Student: The target is the cell filamentation protein Fic, from the Terrabacteria group, possibly just one domain of it. The site is a mostly helical surface mixing charged and hydrophobic residues, and the binder is a nanobody.

Target sequence: MYEVITKLKKELDDRRPLNQNVVKNLRETIRVLWTYHSNAIEGNTLSLVETKIVLEEGITIGGTTLREHFEIINHAEAIDYIEDIVNRDIELSESVLKDIHRLILRNIDVSNAGKYRNIDVYIQGSQHIPPQPFLVEPQMQDLFLWYSQNKGSIHPVELAAKFHFKFVYIHPFIDGNGRTARLLMNLILMKGGYPPAILKSDSEQRVKYYKALEKASVDNNIEDFVQFVVDNVEDSLRMYLRVARPK

Starting nanobody: EVQLVESGGGVVQPGRSLRLSCAASGFTFSYYSMHWVRQAPGKGLEWIGNIYTVGITFYNPSLKSLVTISRDDSTNTLYLQMNSLRAEDTAIYYCARGGLGAGSANILLVLDSWGKGTLVTVSS

Structure prediction before any mutation:
Amino acid sequence: MYEVITKLKKELDDRRPLNQNVVKNLRETIRVLWTYHSNAIEGNTLSLVETKIVLEEGITIGGTTLREHFEIINHAEAIDYIEDIVNRDIELSESVLKDIHRLILRNIDVSNAGKYRNIDVYIQGSQHIPPQPFLVEPQMQDLFLWYSQNKGSIHPVELAAKFHFKFVYIHPFIDGNGRTARLLMNLILMKGGYPPAILKSDSEQRVKYYKALEKASVDNNIEDFVQFVVDNVEDSLRMYLRVARPK
Amino acid sequence: EVQLVESGGGVVQPGRSLRLSCAASGFTFSYYSMHWVRQAPGKGLEWIGNIYTVGITFYNPSLKSLVTISRDDSTNTLYLQMNSLRAEDTAIYYCARGGLGAGSANILLVLDSWGKGTLVTVSS
Repeated sequence: MYEVITKLKKELDDRRPLNQNVVKNLRETIRVLWTYHSNAIEGNTLSLVETKIVLEEGITIGGTTLREHFEIINHAEAIDYIEDIVNRDIELSESVLKDIHRLILRNIDVSNAGKYRNIDVYIQGSQHIPPQPFLVEPQMQDLFLWYSQNKGSIHPVELAAKFHFKFVYIHPFIDGNGRTARLLMNLILMKGGYPPAILKSDSEQRVKYYKALEKASVDNNIEDFVQFVVDNVEDSLRMYLRVARPK
Repeated sequence: EVQLVESGGGVVQPGRSLRLSCAASGFTFSYYSMHWVRQAPGKGLEWIGNIYTVGITFYNPSLKSLVTISRDDSTNTLYLQMNSLRAEDTAIYYCARGGLGAGSANILLVLDSWGKGTLVTVSS
């Protein structure tokens, strides 16, 4: 399952350090694509071009809501924060997770930003019922214990995929769980030396994504979701290798 | 059109505290991370720290106990509080706006707009 991406990652590592202009240009491209797709998965209606304009110029787009505008701006800032965490070698912790959530819900829902829910929630289109509120905090603590126990022993892409699934299974916030999960997955990938994976928002990829998560939740079979993440990491690795010059 | 104007510099005695301000205009201040950078006479640029829109801060580890960065989005103002000032803190202090890739390993490369700076002189 991980042989191809492990080989590609090794090829990328052999080309490090990468040219700084290449890294900067690729980061700029990925920041726009990641922000666009992650918000579009959650129903944001801005196009890729409109997302780029918002991020480059800081202006609103006619025909879109102020909430949708903040979703774009906030997600891009959360990416910058994640890059800071990785570059400073700061451990992923519950406080980092809550900071990410505070960033993505800034100016959208201040009262719930960075705070675990105290009400029951339901996931539209899923048979999975998330835990009752009083279980959220202990289950999140268990998630971070699992993370610390496994981060040195299982493949980084498997770790990231399983963390994403376990997080959305708990569904600890009233809103913003999907975007937060994808940000956390990529934080773990990047700490493992992998490029961020961009889960695409087109209807076929969204169906694969949600279907794999449902199978993991209902049937206790995460294999399709791990494979889905592996495939997206492979795509990202091949993108990086195309622009990185061989030694 | 982006303008960043630092103020609050001057001559100050060692051991004293000083608060610098940066007035921002020409862009939506509340959308951007903001940074402080300094340059001592004859030295290179030294990153002091940054602040994200929700108040999350990172500091240069060598300065972490000496400085506090804050922002007021209602007045478009960035602040730097410096305590227990020393002669080696004499520098031009710059306010800068975070651009694309603000969290990169070379933070100075991702600052897309800079103020002209304010001089702080710490002398006995």

Tutor: The structures and binding effects we discuss are all predictions, not measurements, and may be mistaken. Numbering runs sequentially along each chain, with no antibody scheme. Each variant is compared with its parent, the best design so far.

Student: What does G101->F do in the binder's CDR3?

Tutor: Predicted affinity decreases. The glycine only grazes target R31, D80 and E83, and with phenylalanine the binder cannot be placed reliably. The loop, as it sits in this parent, may have trouble accommodating a ring.

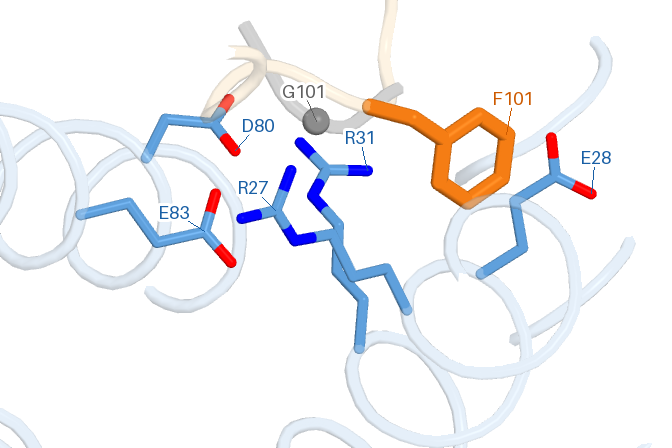
G101->F with target R27, E28, R31, D80 and E83, showing the old side chain in gray, the new one in orange and target residues in blue. Here and below, any dashes link polar atoms that lie close in one sampled model; the description keeps to bonds found in a majority of the models.

Student: And G103->S, in the same loop?

Tutor: That ranks far worse. Binder G103 lightly brushes target E83, D84 and N87, and the variant has no dependable pose. Such faint contacts don't explain so large a drop, though the loop may need glycine's flexibility in this setting.

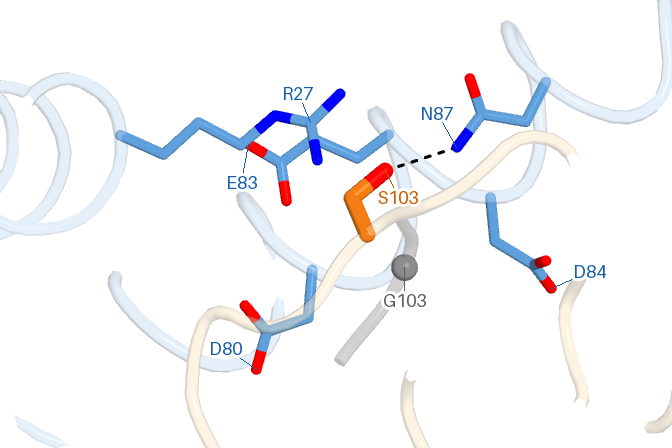
G103->S with target R27, D80, E83, D84 and N87.

Student: What about F58->H in CDR2?

Tutor: Computed binding goes down sharply. Binder F58 rests against target Y81, D84, I85, R88 and I90, a patch with much nonpolar surface. Where histidine would sit is uncertain, but its smaller, more polar ring probably covers that patch poorly.

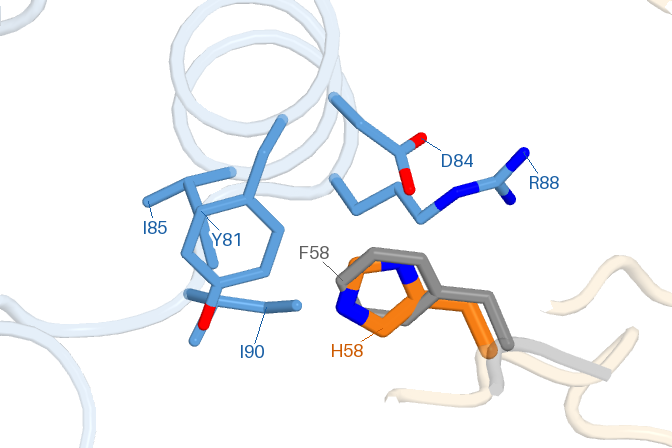
F58->H with target Y81, D84, I85, R88 and I90.

Student: How does A105->Y in CDR3 fare?

Tutor: It ranks about the same, so the parent stays. Alanine scarcely reaches target R27 and N87, while tyrosine lies against V23 and R27. The added contact may be too exposed to contribute much.

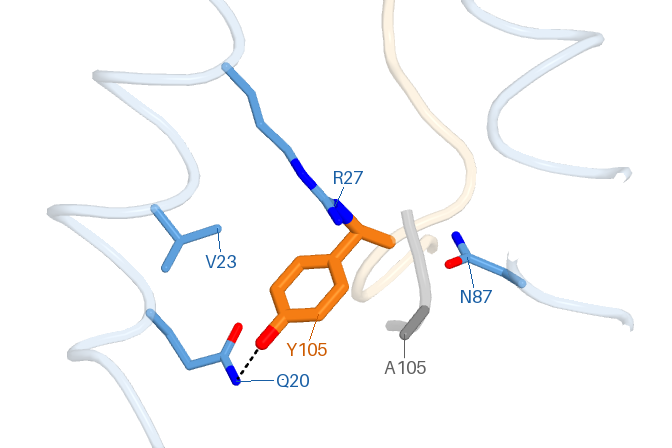
A105->Y with target Q20, V23, R27 and N87.

Student: Suppose CDR2 takes Y52->S + F58->W?

Tutor: By the model, that variant is far less likely to bind. Binder Y52 packs against target E77, D80 and Y81, and hydrogen-bonds to D84 and the D80 backbone. Serine is probably too short to do the same, and tryptophan may crowd the patch that binder F58 occupies. With two edits and no trustworthy pose, neither can take the blame alone.

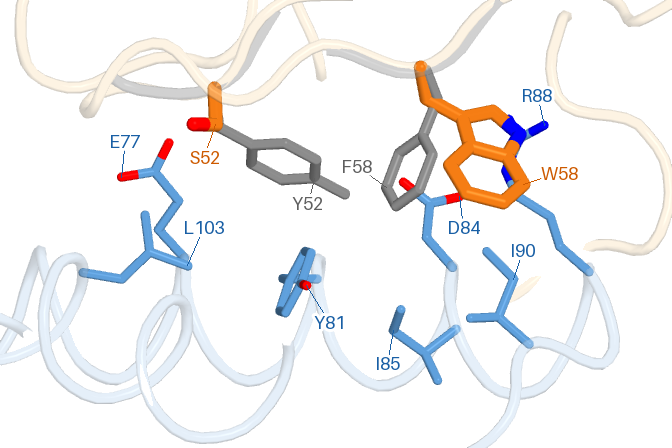
Y52->S + F58->W laid onto the parent's pose, with target E77, Y81, D84, I85, R88, I90 and L103.

Student: And S30->R + V54->A, in CDR1 and CDR2?

Tutor: The pair is expected to reduce affinity greatly. In the parent, the backbone of binder S30 hydrogen-bonds to target R106, and binder V54 nestles against target R102, L103 and R106. The variant's placement is unclear. Alanine could lose packing, and arginine could be repelled by this positive patch, but the effects can't be separated.

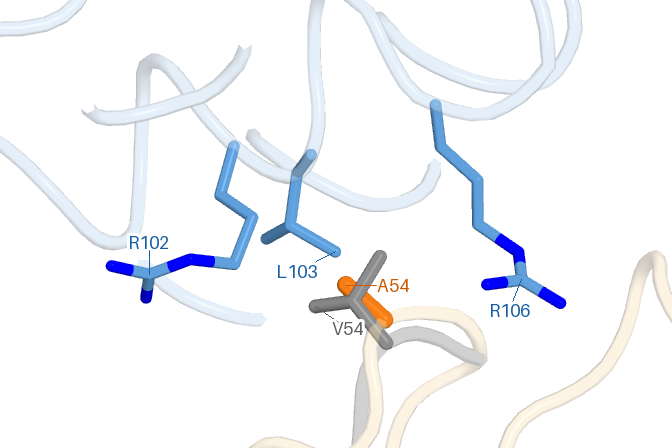
V54->A with target R102, L103 and R106.

Student: What happens with G98->R in CDR3?

Tutor: Predicted affinity increases greatly, and this variant becomes the parent. Glycine has no lasting contact with the target, whereas arginine lies against target D80 and forms a salt bridge with it. That appears to outweigh the like charge of target R31 nearby.

Contacts appear elsewhere too: binder Y52 meets target L103, and the backbones of binder Y59 and L100 hydrogen-bond to target R88 and R31, respectively. Anchoring CDR3 may help the whole interface settle.

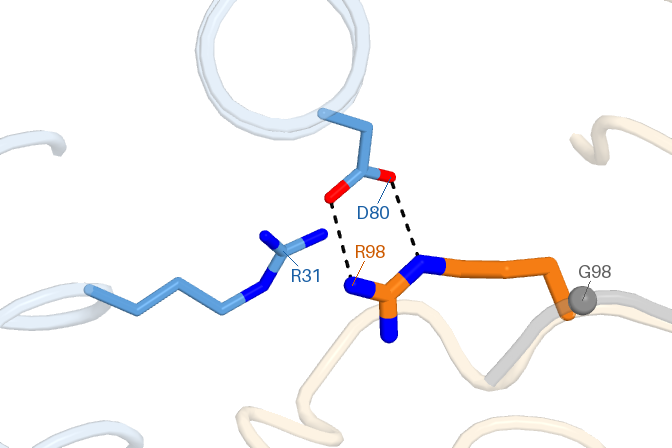
G98->R with target R31 and D80.

Student: From that parent, what does S30->D do in CDR1?

Tutor: Computed binding hardly moves, and serine stays. Either residue hydrogen-bonds to target R106 through its backbone. An acid near an arginine might suggest a salt bridge, but none appears.

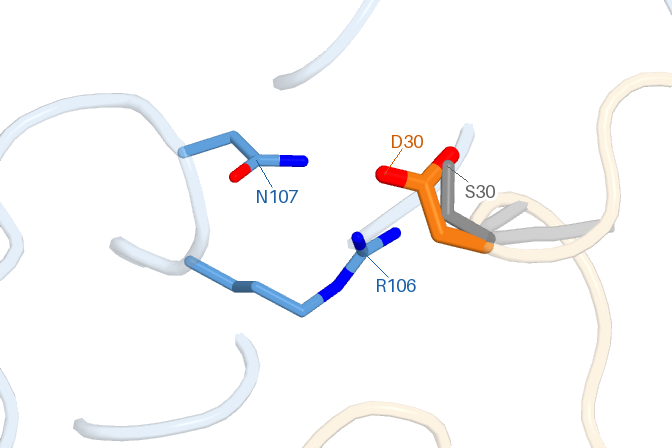
S30->D with target R106 and N107.

Student: How about N106->D in the binder's CDR3?

Tutor: It ranks better and is carried forward. Both asparagine and aspartate only skim target Q20, so the contacts don't account for the gain. Longer-range attraction to target K24 and R27 is one possibility.

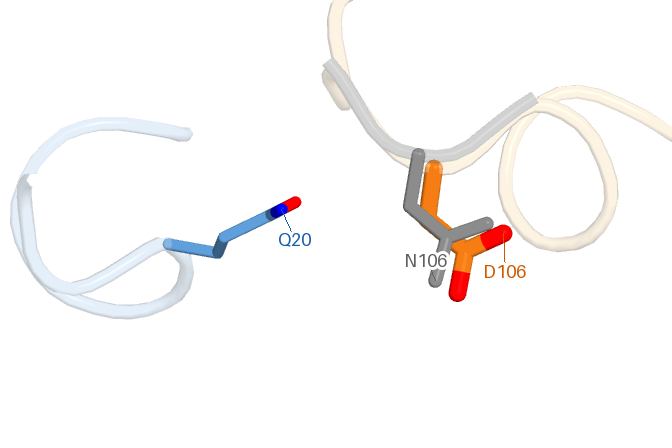
N106->D with target Q20.

Student: What is the effect of Y52->F in CDR2?

Tutor: It is expected to reduce affinity, so tyrosine stays. The ring still sits against target E77, D80, Y81 and L103, but the hydrogen bonds to D84 and the backbones of D80 and Y81 disappear. Binder F58 picks up contact with target I85, which does not make up the difference. Since the edit removes only a hydroxyl, that group's bonds probably matter.

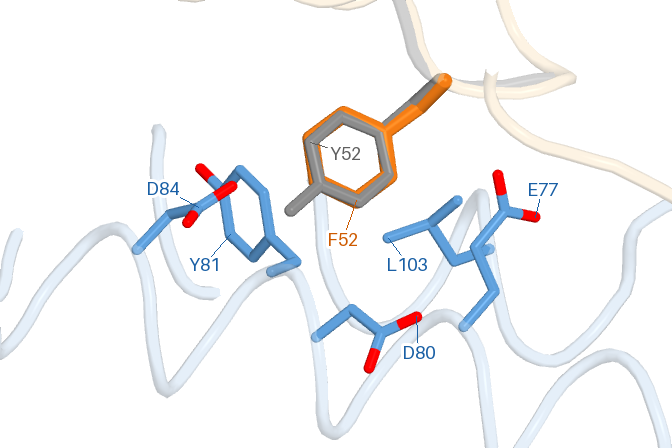
Y52->F with target E77, D80, Y81, D84 and L103.

Student: And S104->D in CDR3?

Tutor: Predicted affinity is essentially unchanged, and the edit isn't kept. Serine makes glancing contact with target Q20 and R27. Aspartate reaches target K24 and forms a salt bridge, but also comes close to target E28, so attraction and repulsion may cancel.

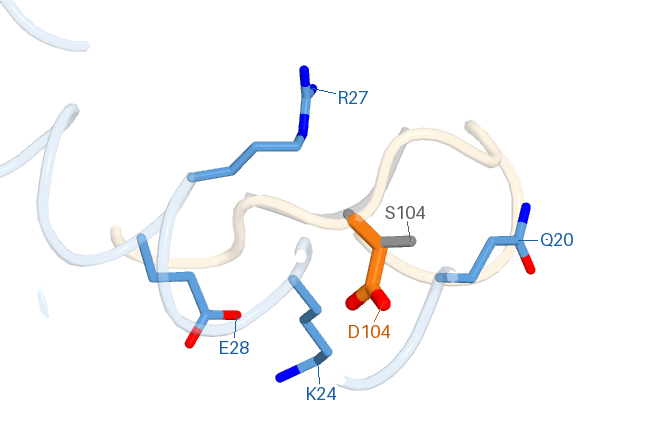
S104->D with target Q20, K24, R27 and E28.

Student: What does G101->F + G103->S do in this parent's CDR3?

Tutor: Computed binding goes up, and both edits join the parent. Beforehand, the glycines offer only backbone hydrogen bonds, from binder G101 to the target L55 backbone and from binder G103 to target R27 and E28. F101 keeps its bond, adds a backbone bond to target R31, and spreads over target E28, V32, K52, L55 and E56. Binder S103 packs against target R27 and E28, bonding to R27 by its side chain and to E28 by its backbone.

Student: Yet each edit ranks worse alone in the starting design. Why?

Tutor: There, both glycines lie near target E83. In this parent, which carries G98->R + N106->D, they have different neighbors, so the loop seems to have shifted to where a ring can find nonpolar surface. The two edits might also depend on each other. Neither is tried alone in this parent, so the credit belongs to the pair.

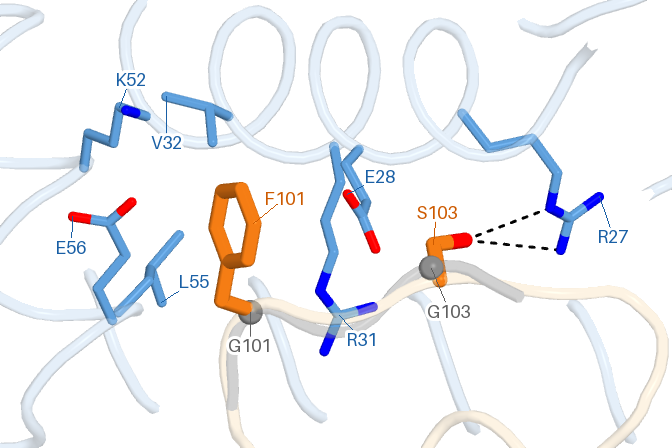
G101->F + G103->S with target R27, E28, R31, V32, K52, L55 and E56.

Student: What about Y59->A in CDR2?

Tutor: By the model, it is about as likely to bind, and the parent is retained. Both residues hydrogen-bond to target R88 through the backbone, which probably explains why the ring is dispensable.

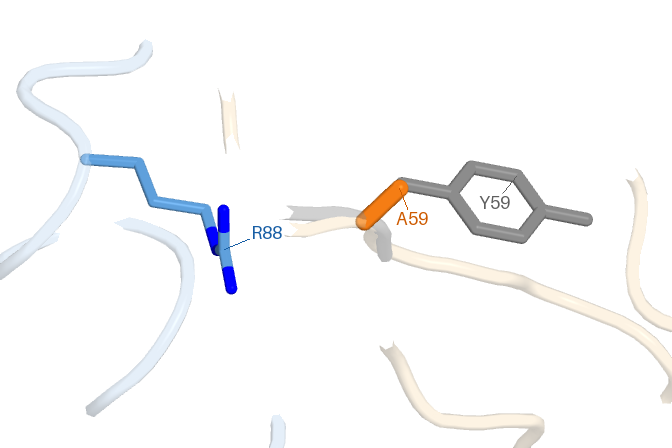
Y59->A with target R88.

Student: How does Y31->R in the binder's CDR1 compare?

Tutor: It ranks about level and isn't adopted. Tyrosine leans on target F70 and I73, while arginine keeps only F70. Binder R98 also loses its packing against target D80. These losses seem to cost little, suggesting that a ring is not essential here.

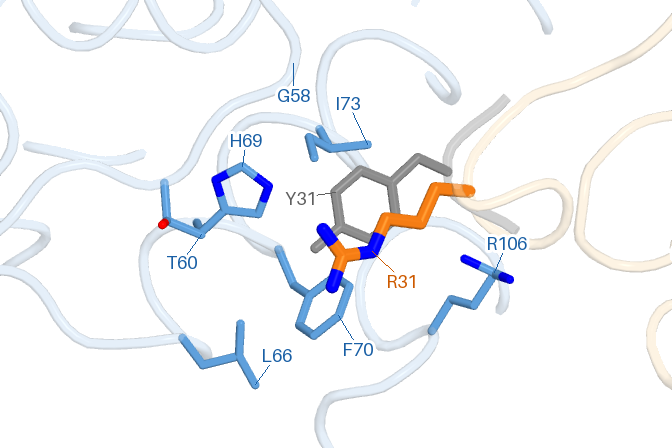
Y31->R with target G58, T60, L66, H69, F70, I73 and R106.

Student: And L100->Y in CDR3?

Tutor: Computed binding holds about steady, so leucine remains. Both residues contact target L55 and I73 and make a backbone hydrogen bond to target R31. Tyrosine also reaches target G58, but binder R98 loses its packing against target D80, and binder F101 loses its backbone bond to target R31. The gain and losses may offset each other.

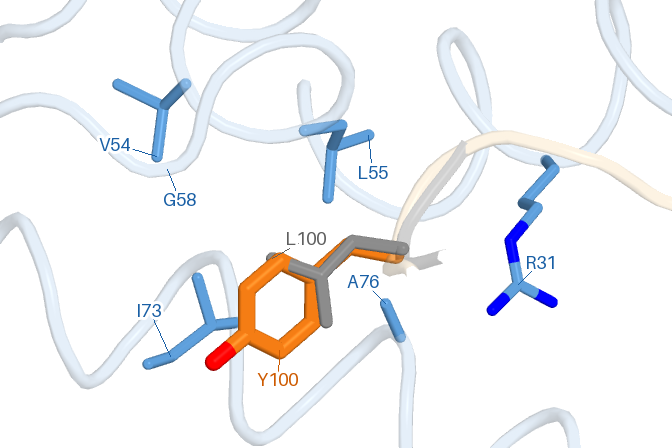
L100->Y with target R31, V54, L55, G58, I73 and A76.

Student: Which design ranks best overall?

Tutor: The one with G98->R + G101->F + G103->S + N106->D. It ranks far better than the start, and its interface is predicted with confidence.

Its sequence is: EVQLVESGGGVVQPGRSLRLSCAASGFTFSYYSMHWVRQAPGKGLEWIGNIYTVGITFYNPSLKSLVTISRDDSTNTLYLQMNSLRAEDTAIYYCARRGLFASSADILLVLDSWGKGTLVTVSS

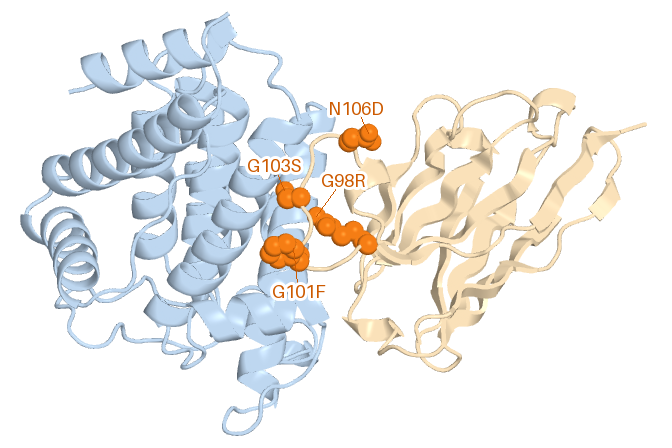
The whole final complex, with the target in pale blue, the binder in pale orange and side chains that differ from the start as orange spheres.

Student: So what does this target want from a binder?

Tutor: The predictions favor an interface carried by CDR2 and CDR3. In CDR2, they favor tyrosine at 52, with both its ring and its hydroxyl engaged around target D80, Y81 and D84, and phenylalanine at 58 against target Y81 and I90. Binder T53, V54 and I56 add contacts, though no variant isolates them.

In CDR3, they favor arginine at 98 to pair with target D80, and aspartate at 106 for less clear reasons. With those present, they favor an aromatic ring at 101 against target V32 and L55, together with a small hydrogen-bonding side chain at 103 beside target R27 and E28. Binder positions 30, 31, 59, 100, 104 and 105 tolerate the single edits tried, without a clear gain.

The predictions argue against removing the hydroxyl at binder 52, placing histidine at 58, and the pairs Y52->S + F58->W and S30->R + V54->A. They also disfavor G101->F or G103->S alone in the starting loop, so an edit is best judged in the parent that will carry it.